Mutations in a minibinder against a staphylococcal acetyltransferase

The target was the ribosomal-protein-L7p-serine acetyltransferase of Staphylococcus aureus.

Target sequence: MFGMKVNGQITLKILEAHDTEALFNLVNRSRNSLREWLPWVDAAEQPSDTRAFIKRGLLQFADGNGFQCGIWYEGTLVGVIGLHEINHMHRKTSLGYYLDKQFEGHGIMTQAVEAFDKVLLR

Starting binder sequence: DDFEVNLSEEEIRAMTPGQRISIYIFLRILAEHAPPRYRRRLRRAARRVLRDLPDSFMSEVLFPGGGLIRFV

Folding the sequences together gives this model.
Amino acid sequence: MFGMKVNGQITLKILEAHDTEALFNLVNRSRNSLREWLPWVDAAEQPSDTRAFIKRGLLQFADGNGFQCGIWYEGTLVGVIGLHEINHMHRKTSLGYYLDKQFEGHGIMTQAVEAFDKVLLR
Amino acid sequence: DDFEVNLSEEEIRAMTPGQRISIYIFLRILAEHAPPRYRRRLRRAARRVLRDLPDSFMSEVLFPGGGLIRFV
């Protein structure tokens, strides 16, 4: 499955069904800090909700319409990064991500998604 | 440095054109905004993903128009 090793500590890889529990744990420990920015986290109340999100992302990828990766720091799932729907007619898409509050101080965002951080923090 | 795009030739061949284009777009968005030390490698990986794809699938490759990044 597609992935990208950013350095010895950070890996991006497409979320798969076996990542369900890790994603649920991430959402649970980040829910309050993420709610304002990522409304879908409030819909993830059980592991089956995060499995459905991962399945939707895999179907999205199968349709050629983007995909969702996990951000892994030293083997722990600490965030998600992915493409929203790709608008082929207007040649547009957007990239979204979020990161666990407990891991913000490790420079993970700068190391993993440094390019987009500069653009959005104008 | 350990930077690597983990995508074998076998994995690429197993992908549909749409899947390849999705990965291409992701790598191109990252390359456009990446630090210089990653930029060339990301672009090279993006080209490799589309290698051997028929021209009929290449006519409308999306180029990054914008990104929406959310902080936590």

Every structure and effect described here came from computational prediction, not from measurement.

Step 1 made E60S/L62I in the starting binder, the first template (the best design so far). E60 had only grazed target R91, and L62 had no stable contact. The rank hardly moved, and the template stayed. I62 settled against target R91 and K92, apparently adding little.

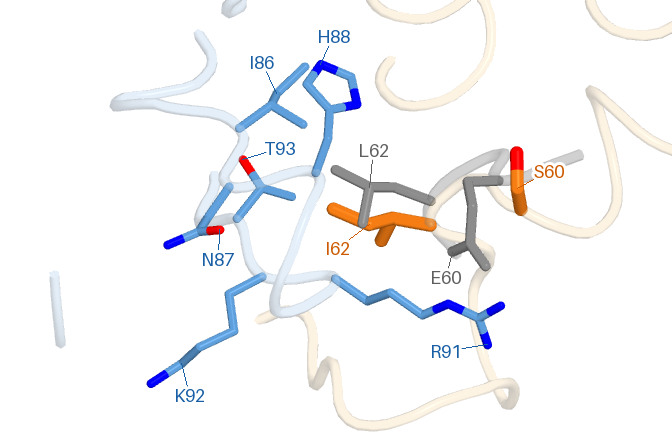
E60S/L62I near target R91 and K92, with old side chains gray, new ones orange and target residues blue. Here and below, any dashes link polar atoms that lie close in one sampled model; the discussion ignores those that don't recur across predictions.

Step 2 tried M15Y/G67I/R70E. Only M15 had a lasting contact, with target F61. Predicted affinity was higher, and this became the template. Y15 kept that contact and hydrogen-bonded to the backbone of target F2, while I67 lay against target R91. E70 formed a salt bridge with target K92 and backbone hydrogen bonds with target T93 and L95. Reversing the charge beside a lysine may have helped the strands pair, though no mutation was tested alone.

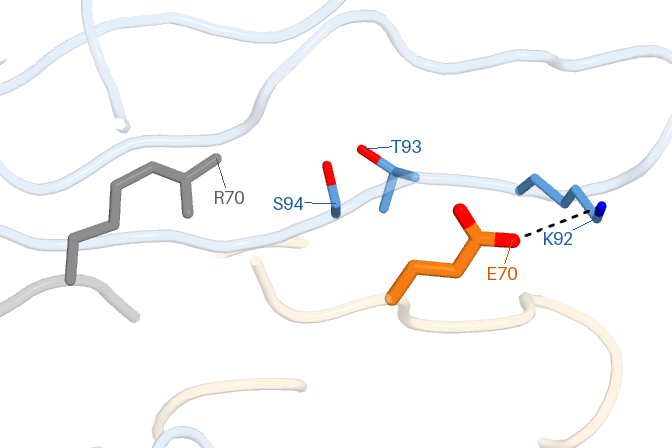
R70E beside target K92, T93 and S94, with the old binder overlaid on the new pose.

Step 3 was F63R, at a fourth-helix residue that had brushed target R91. It ranked about the same and was not kept. R63 packed against that arginine, where repulsion between like charges may have offset the closer fit.

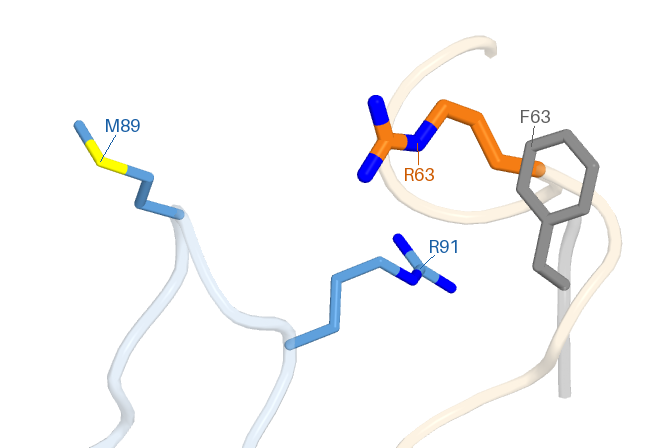
F63R near target M89 and R91.

Step 4 introduced P64L/L68E. P64 had no regular partner, while L68 touched target K92 and paired with the backbone of target T93. The design ranked better, and both mutations were carried forward. L64 rested on target H88 and R91, and the backbones of binder E68 and F63 gained hydrogen bonds to R91. Removing proline may have let the fourth helix settle against the target, although E68 could also have contributed.

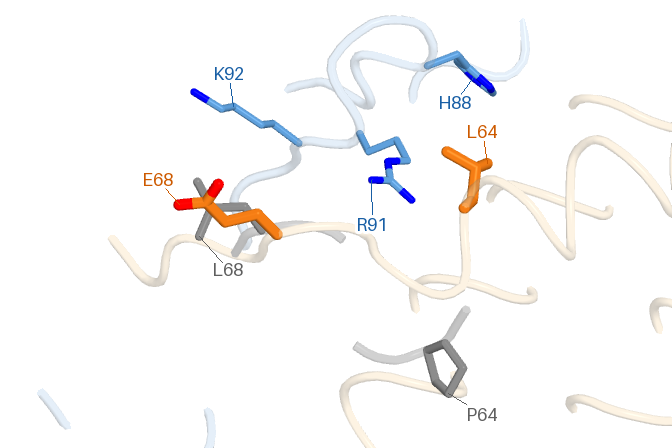
P64L/L68E beside target H88, R91 and K92.

Step 5 tested Y38R in the third helix, where tyrosine had leaned on target A115. Predicted affinity was essentially unchanged, so the template stood. R38 hydrogen-bonded to the backbone of target V6, perhaps an even trade for the lost packing.

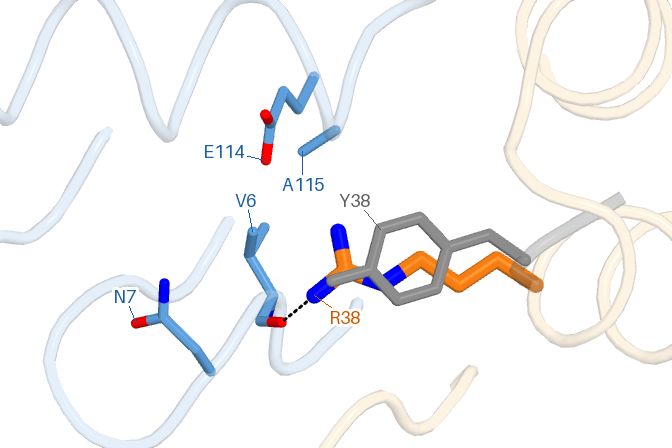
Y38R near target V6 and A115.

Step 6 combined I23F/F63M/I67Y. I23 had touched target F2 and F61, F63 target R91, and I67 target R91 through T93. The variant ranked far worse and was dropped. F23 reached additional hydrophobic residues, but M63 lost the backbone bond to target R91, and Y67 left target K92 and T93 for I86 and H88. A looser hold on that strand, or crowding at binder position 23, could explain the fall.

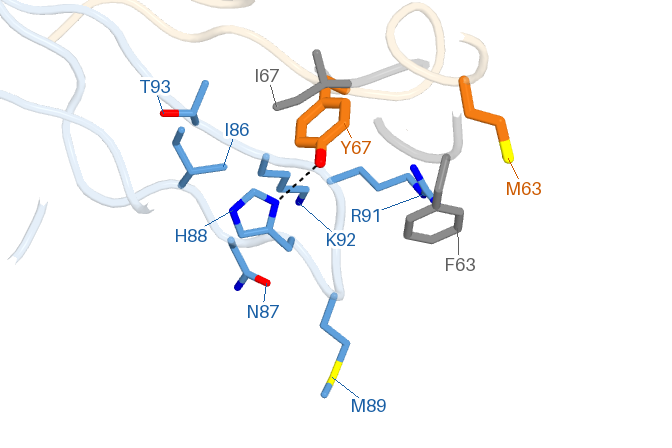
F63M/I67Y beside target I86, H88 and R91 through T93.

Step 7 made N6L in the first strand, where asparagine had lain against target G3 and paired with its backbone. Predicted affinity rose, and L6 joined the template. Leucine preserved the pairing and also reached target M4, which binder V5 ceased to touch. A nonpolar side chain probably suited the neighboring methionine better.

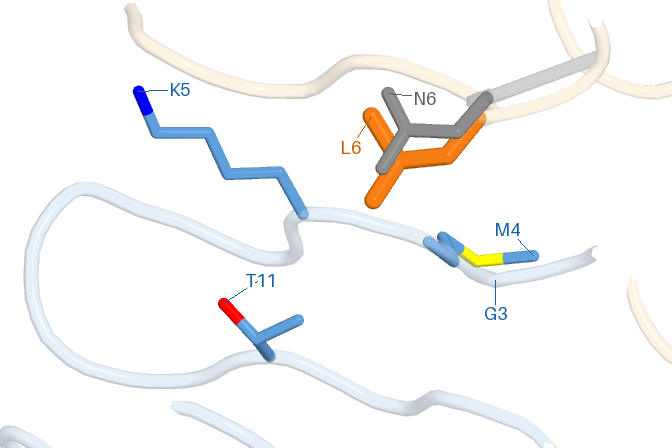
N6L beside target G3, M4 and K5.

Step 8 was L30K, at a second-helix residue that had nestled against target M4, F116 and V119. Predicted affinity was far lower, and leucine stayed. K30 found no stable contact, and the binder shifted on the target. The likely cause was the cost of burying a charge among hydrophobic side chains.

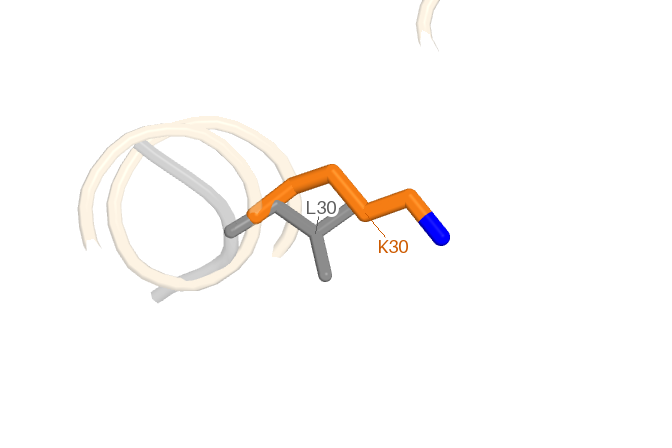
L30K, with the old binder overlaid on the new pose and no target residue near enough to draw.

Step 9 joined I25V/Y38R/F63R. I25 had contacted target L83 and I86, Y38 target A115, and F63 target R91. The result ranked level with the template and was set aside. V25 kept both partners, R38 hydrogen-bonded to the target backbone at V6 and Q111, and R63 did so at H88. Such bonds may have gained little because they replaced bonds to water.

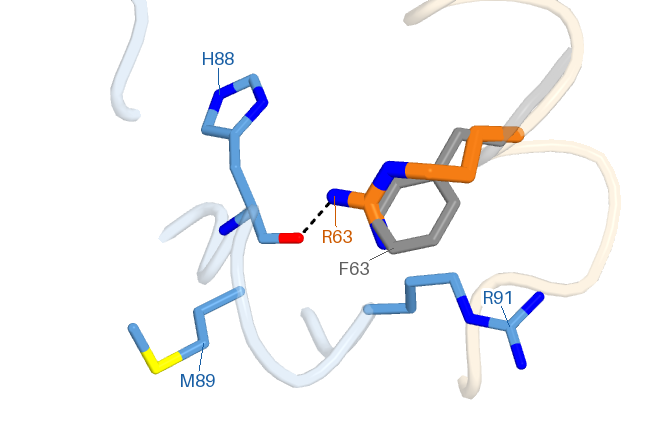
F63R near target H88, M89 and R91.

Step 10 tried F3Q/F63A/I67W. F3 had covered target M4, V6 and F116, while F63 held target R91 and I67 spanned target R91 through T93. This ranked far below the template and was discarded. Q3 and A63 made only faint contact, and W67 gave up target T93 while reaching I86 and H88. The pattern resembled step 6, but losing the hydrophobic ring of F3 may have mattered as much.

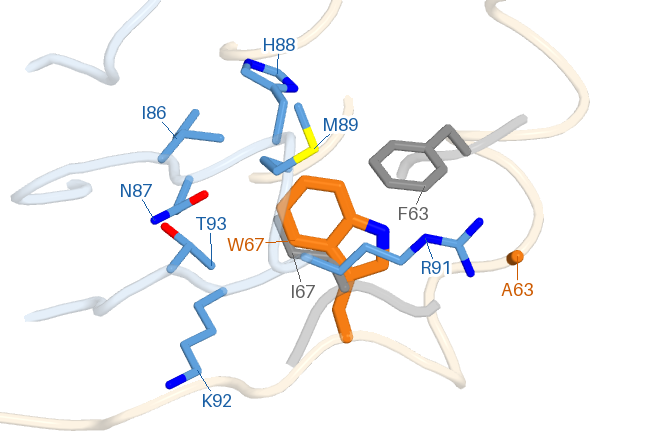
F63A/I67W beside target I86, H88 and R91 through T93.

Step 11 made Q19S/S22T/F63R. Q19 had rested on target F61 and A62, and F63 on target R91. S22 had touched target F61 and F67 and bonded to the target backbone at G64 and G66. The design ranked better and became the template. S19 hydrogen-bonded to the backbone of target F61, and binder T16 to that of target A62. T22 exchanged its hydrogen bonds for wider packing that included target I86, and R63 again bonded to target H88. Since F63R had made no difference earlier, the gain probably came from a closer fit at binder position 19, 22 or both.

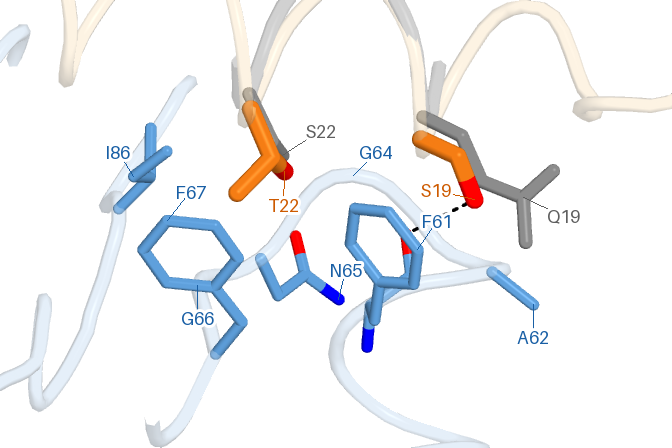
Q19S/S22T near target F61, A62, G66, F67 and I86.

Step 12 introduced L7M/L27F/R37K. Both leucines had pressed against target F2, and R37 had skimmed target E114. Predicted affinity fell sharply, and none was kept. F27 still met target F2, but M7 scarcely did, K37 had no partner, and binder L42 lost target M4. Reshaping the hydrophobic cluster around target F2 seemed a likelier cause than the conservative R37K.

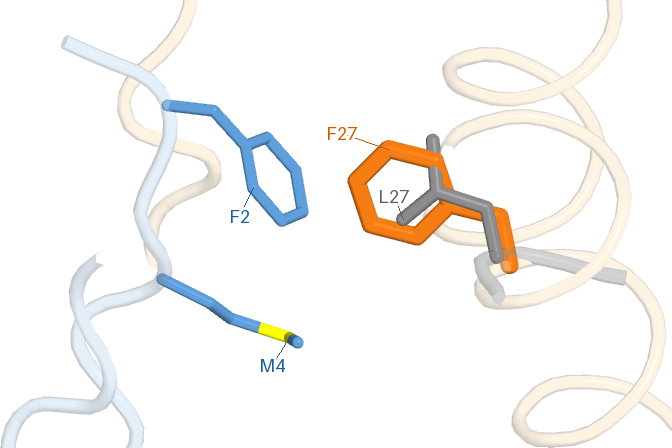
L27F beside target F2 and M4.

Step 13 tested E4Q/R63S/F71V. E4 had paired with the backbone of target K5, R63 had engaged target H88 and R91, and F71 had lain on target V119. The variant ranked much worse, leaving the template in place. Q4 kept its pairing, S63 retained only the backbone bond to target R91, and V71 hardly reached the target. The shorter side chains at 63 and 71 probably gave up useful packing.

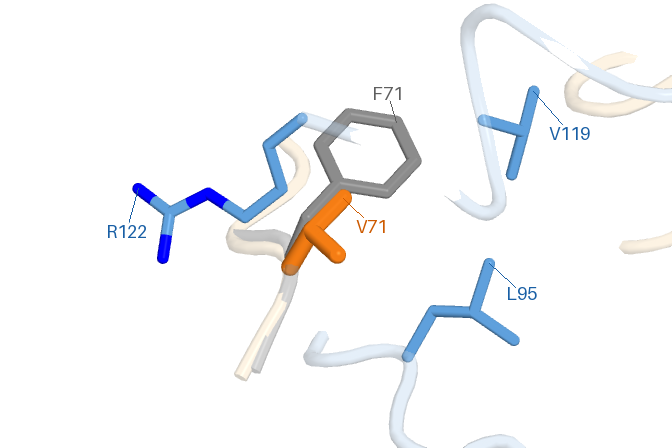
F71V near target L95, V119 and R122.

Step 14 was S19I, replacing a serine that had hydrogen-bonded to the backbone of target F61. Predicted affinity was much lower, so serine remained. I19 touched target F61 and A62 without those bonds, while binder Y15 lost packing and binder T16 its bond to target A62. Glutamine had been tolerated here, so the trouble was probably isoleucine's branched, nonpolar shape more than size alone.

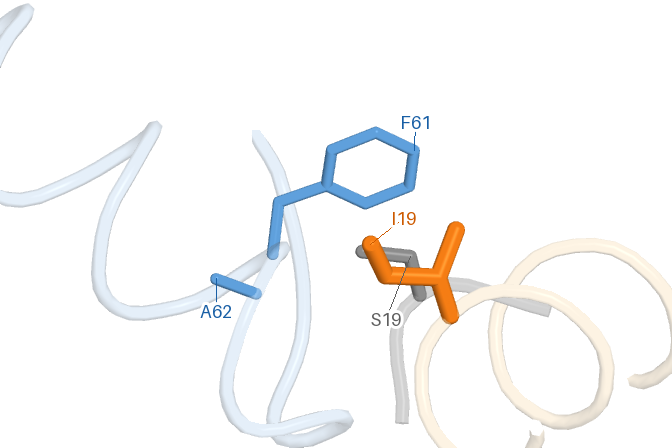
S19I beside target F61 and A62.

Step 15 combined E4R/T22S/I25A. E4 had paired with target K5, T22 had touched target F61, G66, F67 and I86, and I25 had sat on target L83 and I86. The design ranked far worse and was not adopted. R4 brought a positive charge near target K5, S22 regained hydrogen bonds to the target backbone, and A25 nearly lost both partners. Binder F26 and I29 also shed contacts. As serine had served at 22 in earlier templates, lost packing at 25 was a plausible cause, possibly alongside repulsion at 4.

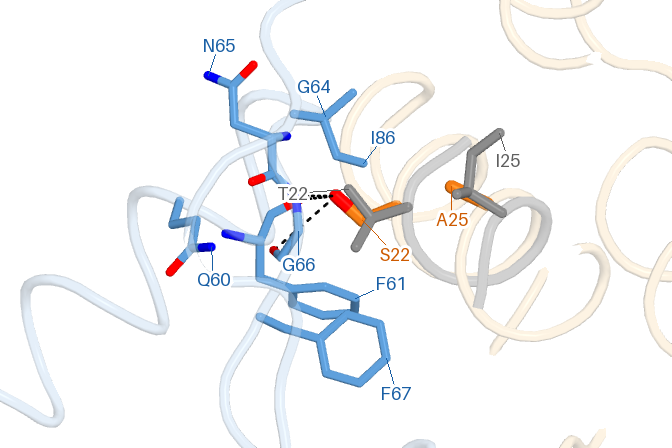
T22S/I25A near target F61, G64 through F67, and I86.

Step 16 made E70D, where glutamate had paired with target T93 and L95 and touched target S94. Predicted affinity held steady, and the template kept E70. Aspartate made the same contacts, suggesting that backbone pairing mattered more than side-chain length.

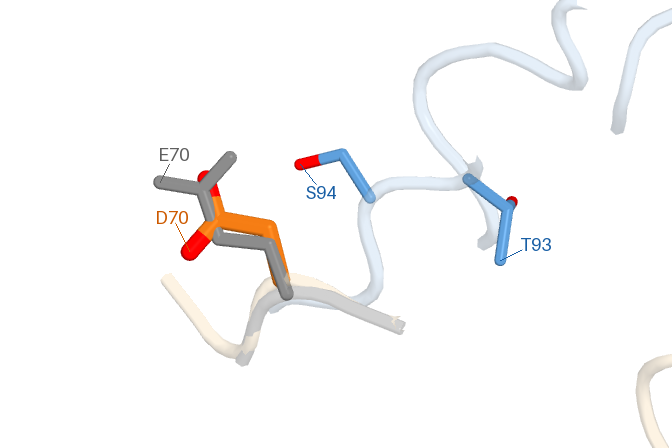
E70D beside target T93 and S94.

Step 17 tried E4K, at the residue paired with target K5. The rank was much the same, and E4 stayed. The backbone bond survived the charge reversal, which made repulsion a less likely explanation for step 15.

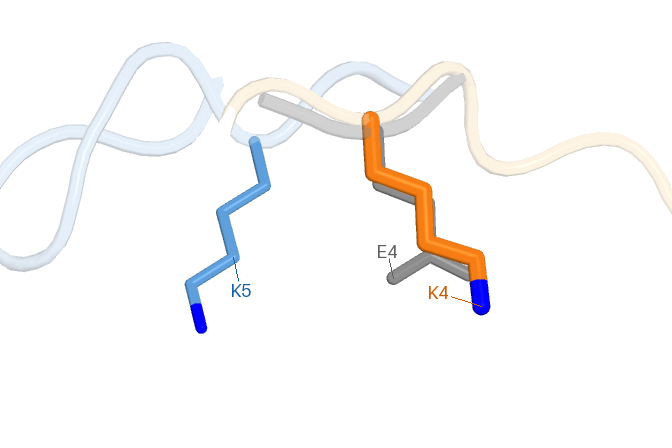
E4K beside target K5.

Step 18 introduced E11R/E68D. E11 had touched target M1 and bonded to its backbone, while E68 had paired with target R91 and T93. Predicted affinity showed no clear change, and neither mutation was kept. R11 lost the hydrogen bond but stayed against target M1, and D68 preserved the pairing, so the lost bond appeared dispensable.

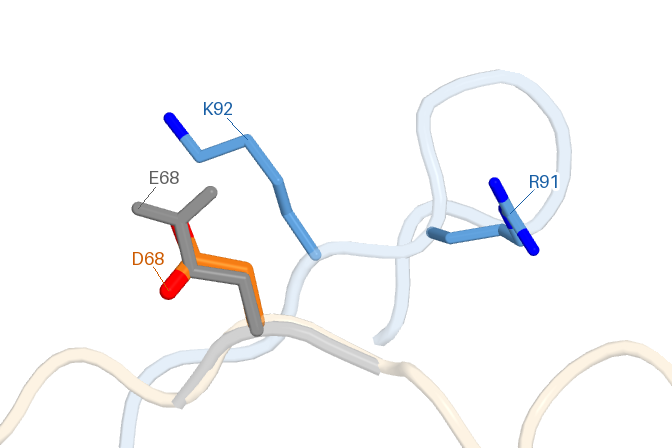
E68D beside target R91 and K92.

The best design overall was the template from step 11, which carried N6L/M15Y/Q19S/S22T/F63R/P64L/G67I/L68E/R70E. It ranked far better than the start, and its interface was predicted with confidence.

Final binder sequence: DDFEVLLSEEEIRAYTPGSRITIYIFLRILAEHAPPRYRRRLRRAARRVLRDLPDSFMSEVLRLGGIEIEFV

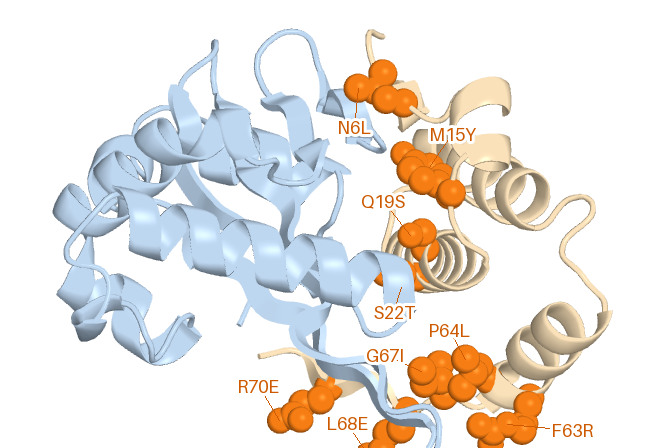
The final complex, with the target pale blue, the binder pale orange and side chains that differ from the start as orange spheres.

The predictions favored a binder with a hydrophobic second helix, in which I23, I25, F26, L27, I29 and L30 covered the target surface around F2, M4, F67, L83, L95 and F116. At the start of that helix they favored small polar residues, S19 and T22, close to target F61. Two binder strands added backbone pairing, through positions 4 and 6 with target K5 and G3, and positions 68 and 70 with target R91, T93 and L95. Leucine was preferred to asparagine at binder position 6, while 4 accepted either charge and 68 and 70 either acidic residue. The best design also placed Y15 on target F61, and L64 and I67 on target R91.

The clearest things to avoid in the binder were a charge at 30 and a branched hydrophobe at 19. With less certainty, because the mutations came in groups, the predictions also disfavored aromatic rings at 23, 27 and 67, methionine at 7, and small or polar replacements that stripped packing from 3, 25, 63 or 71.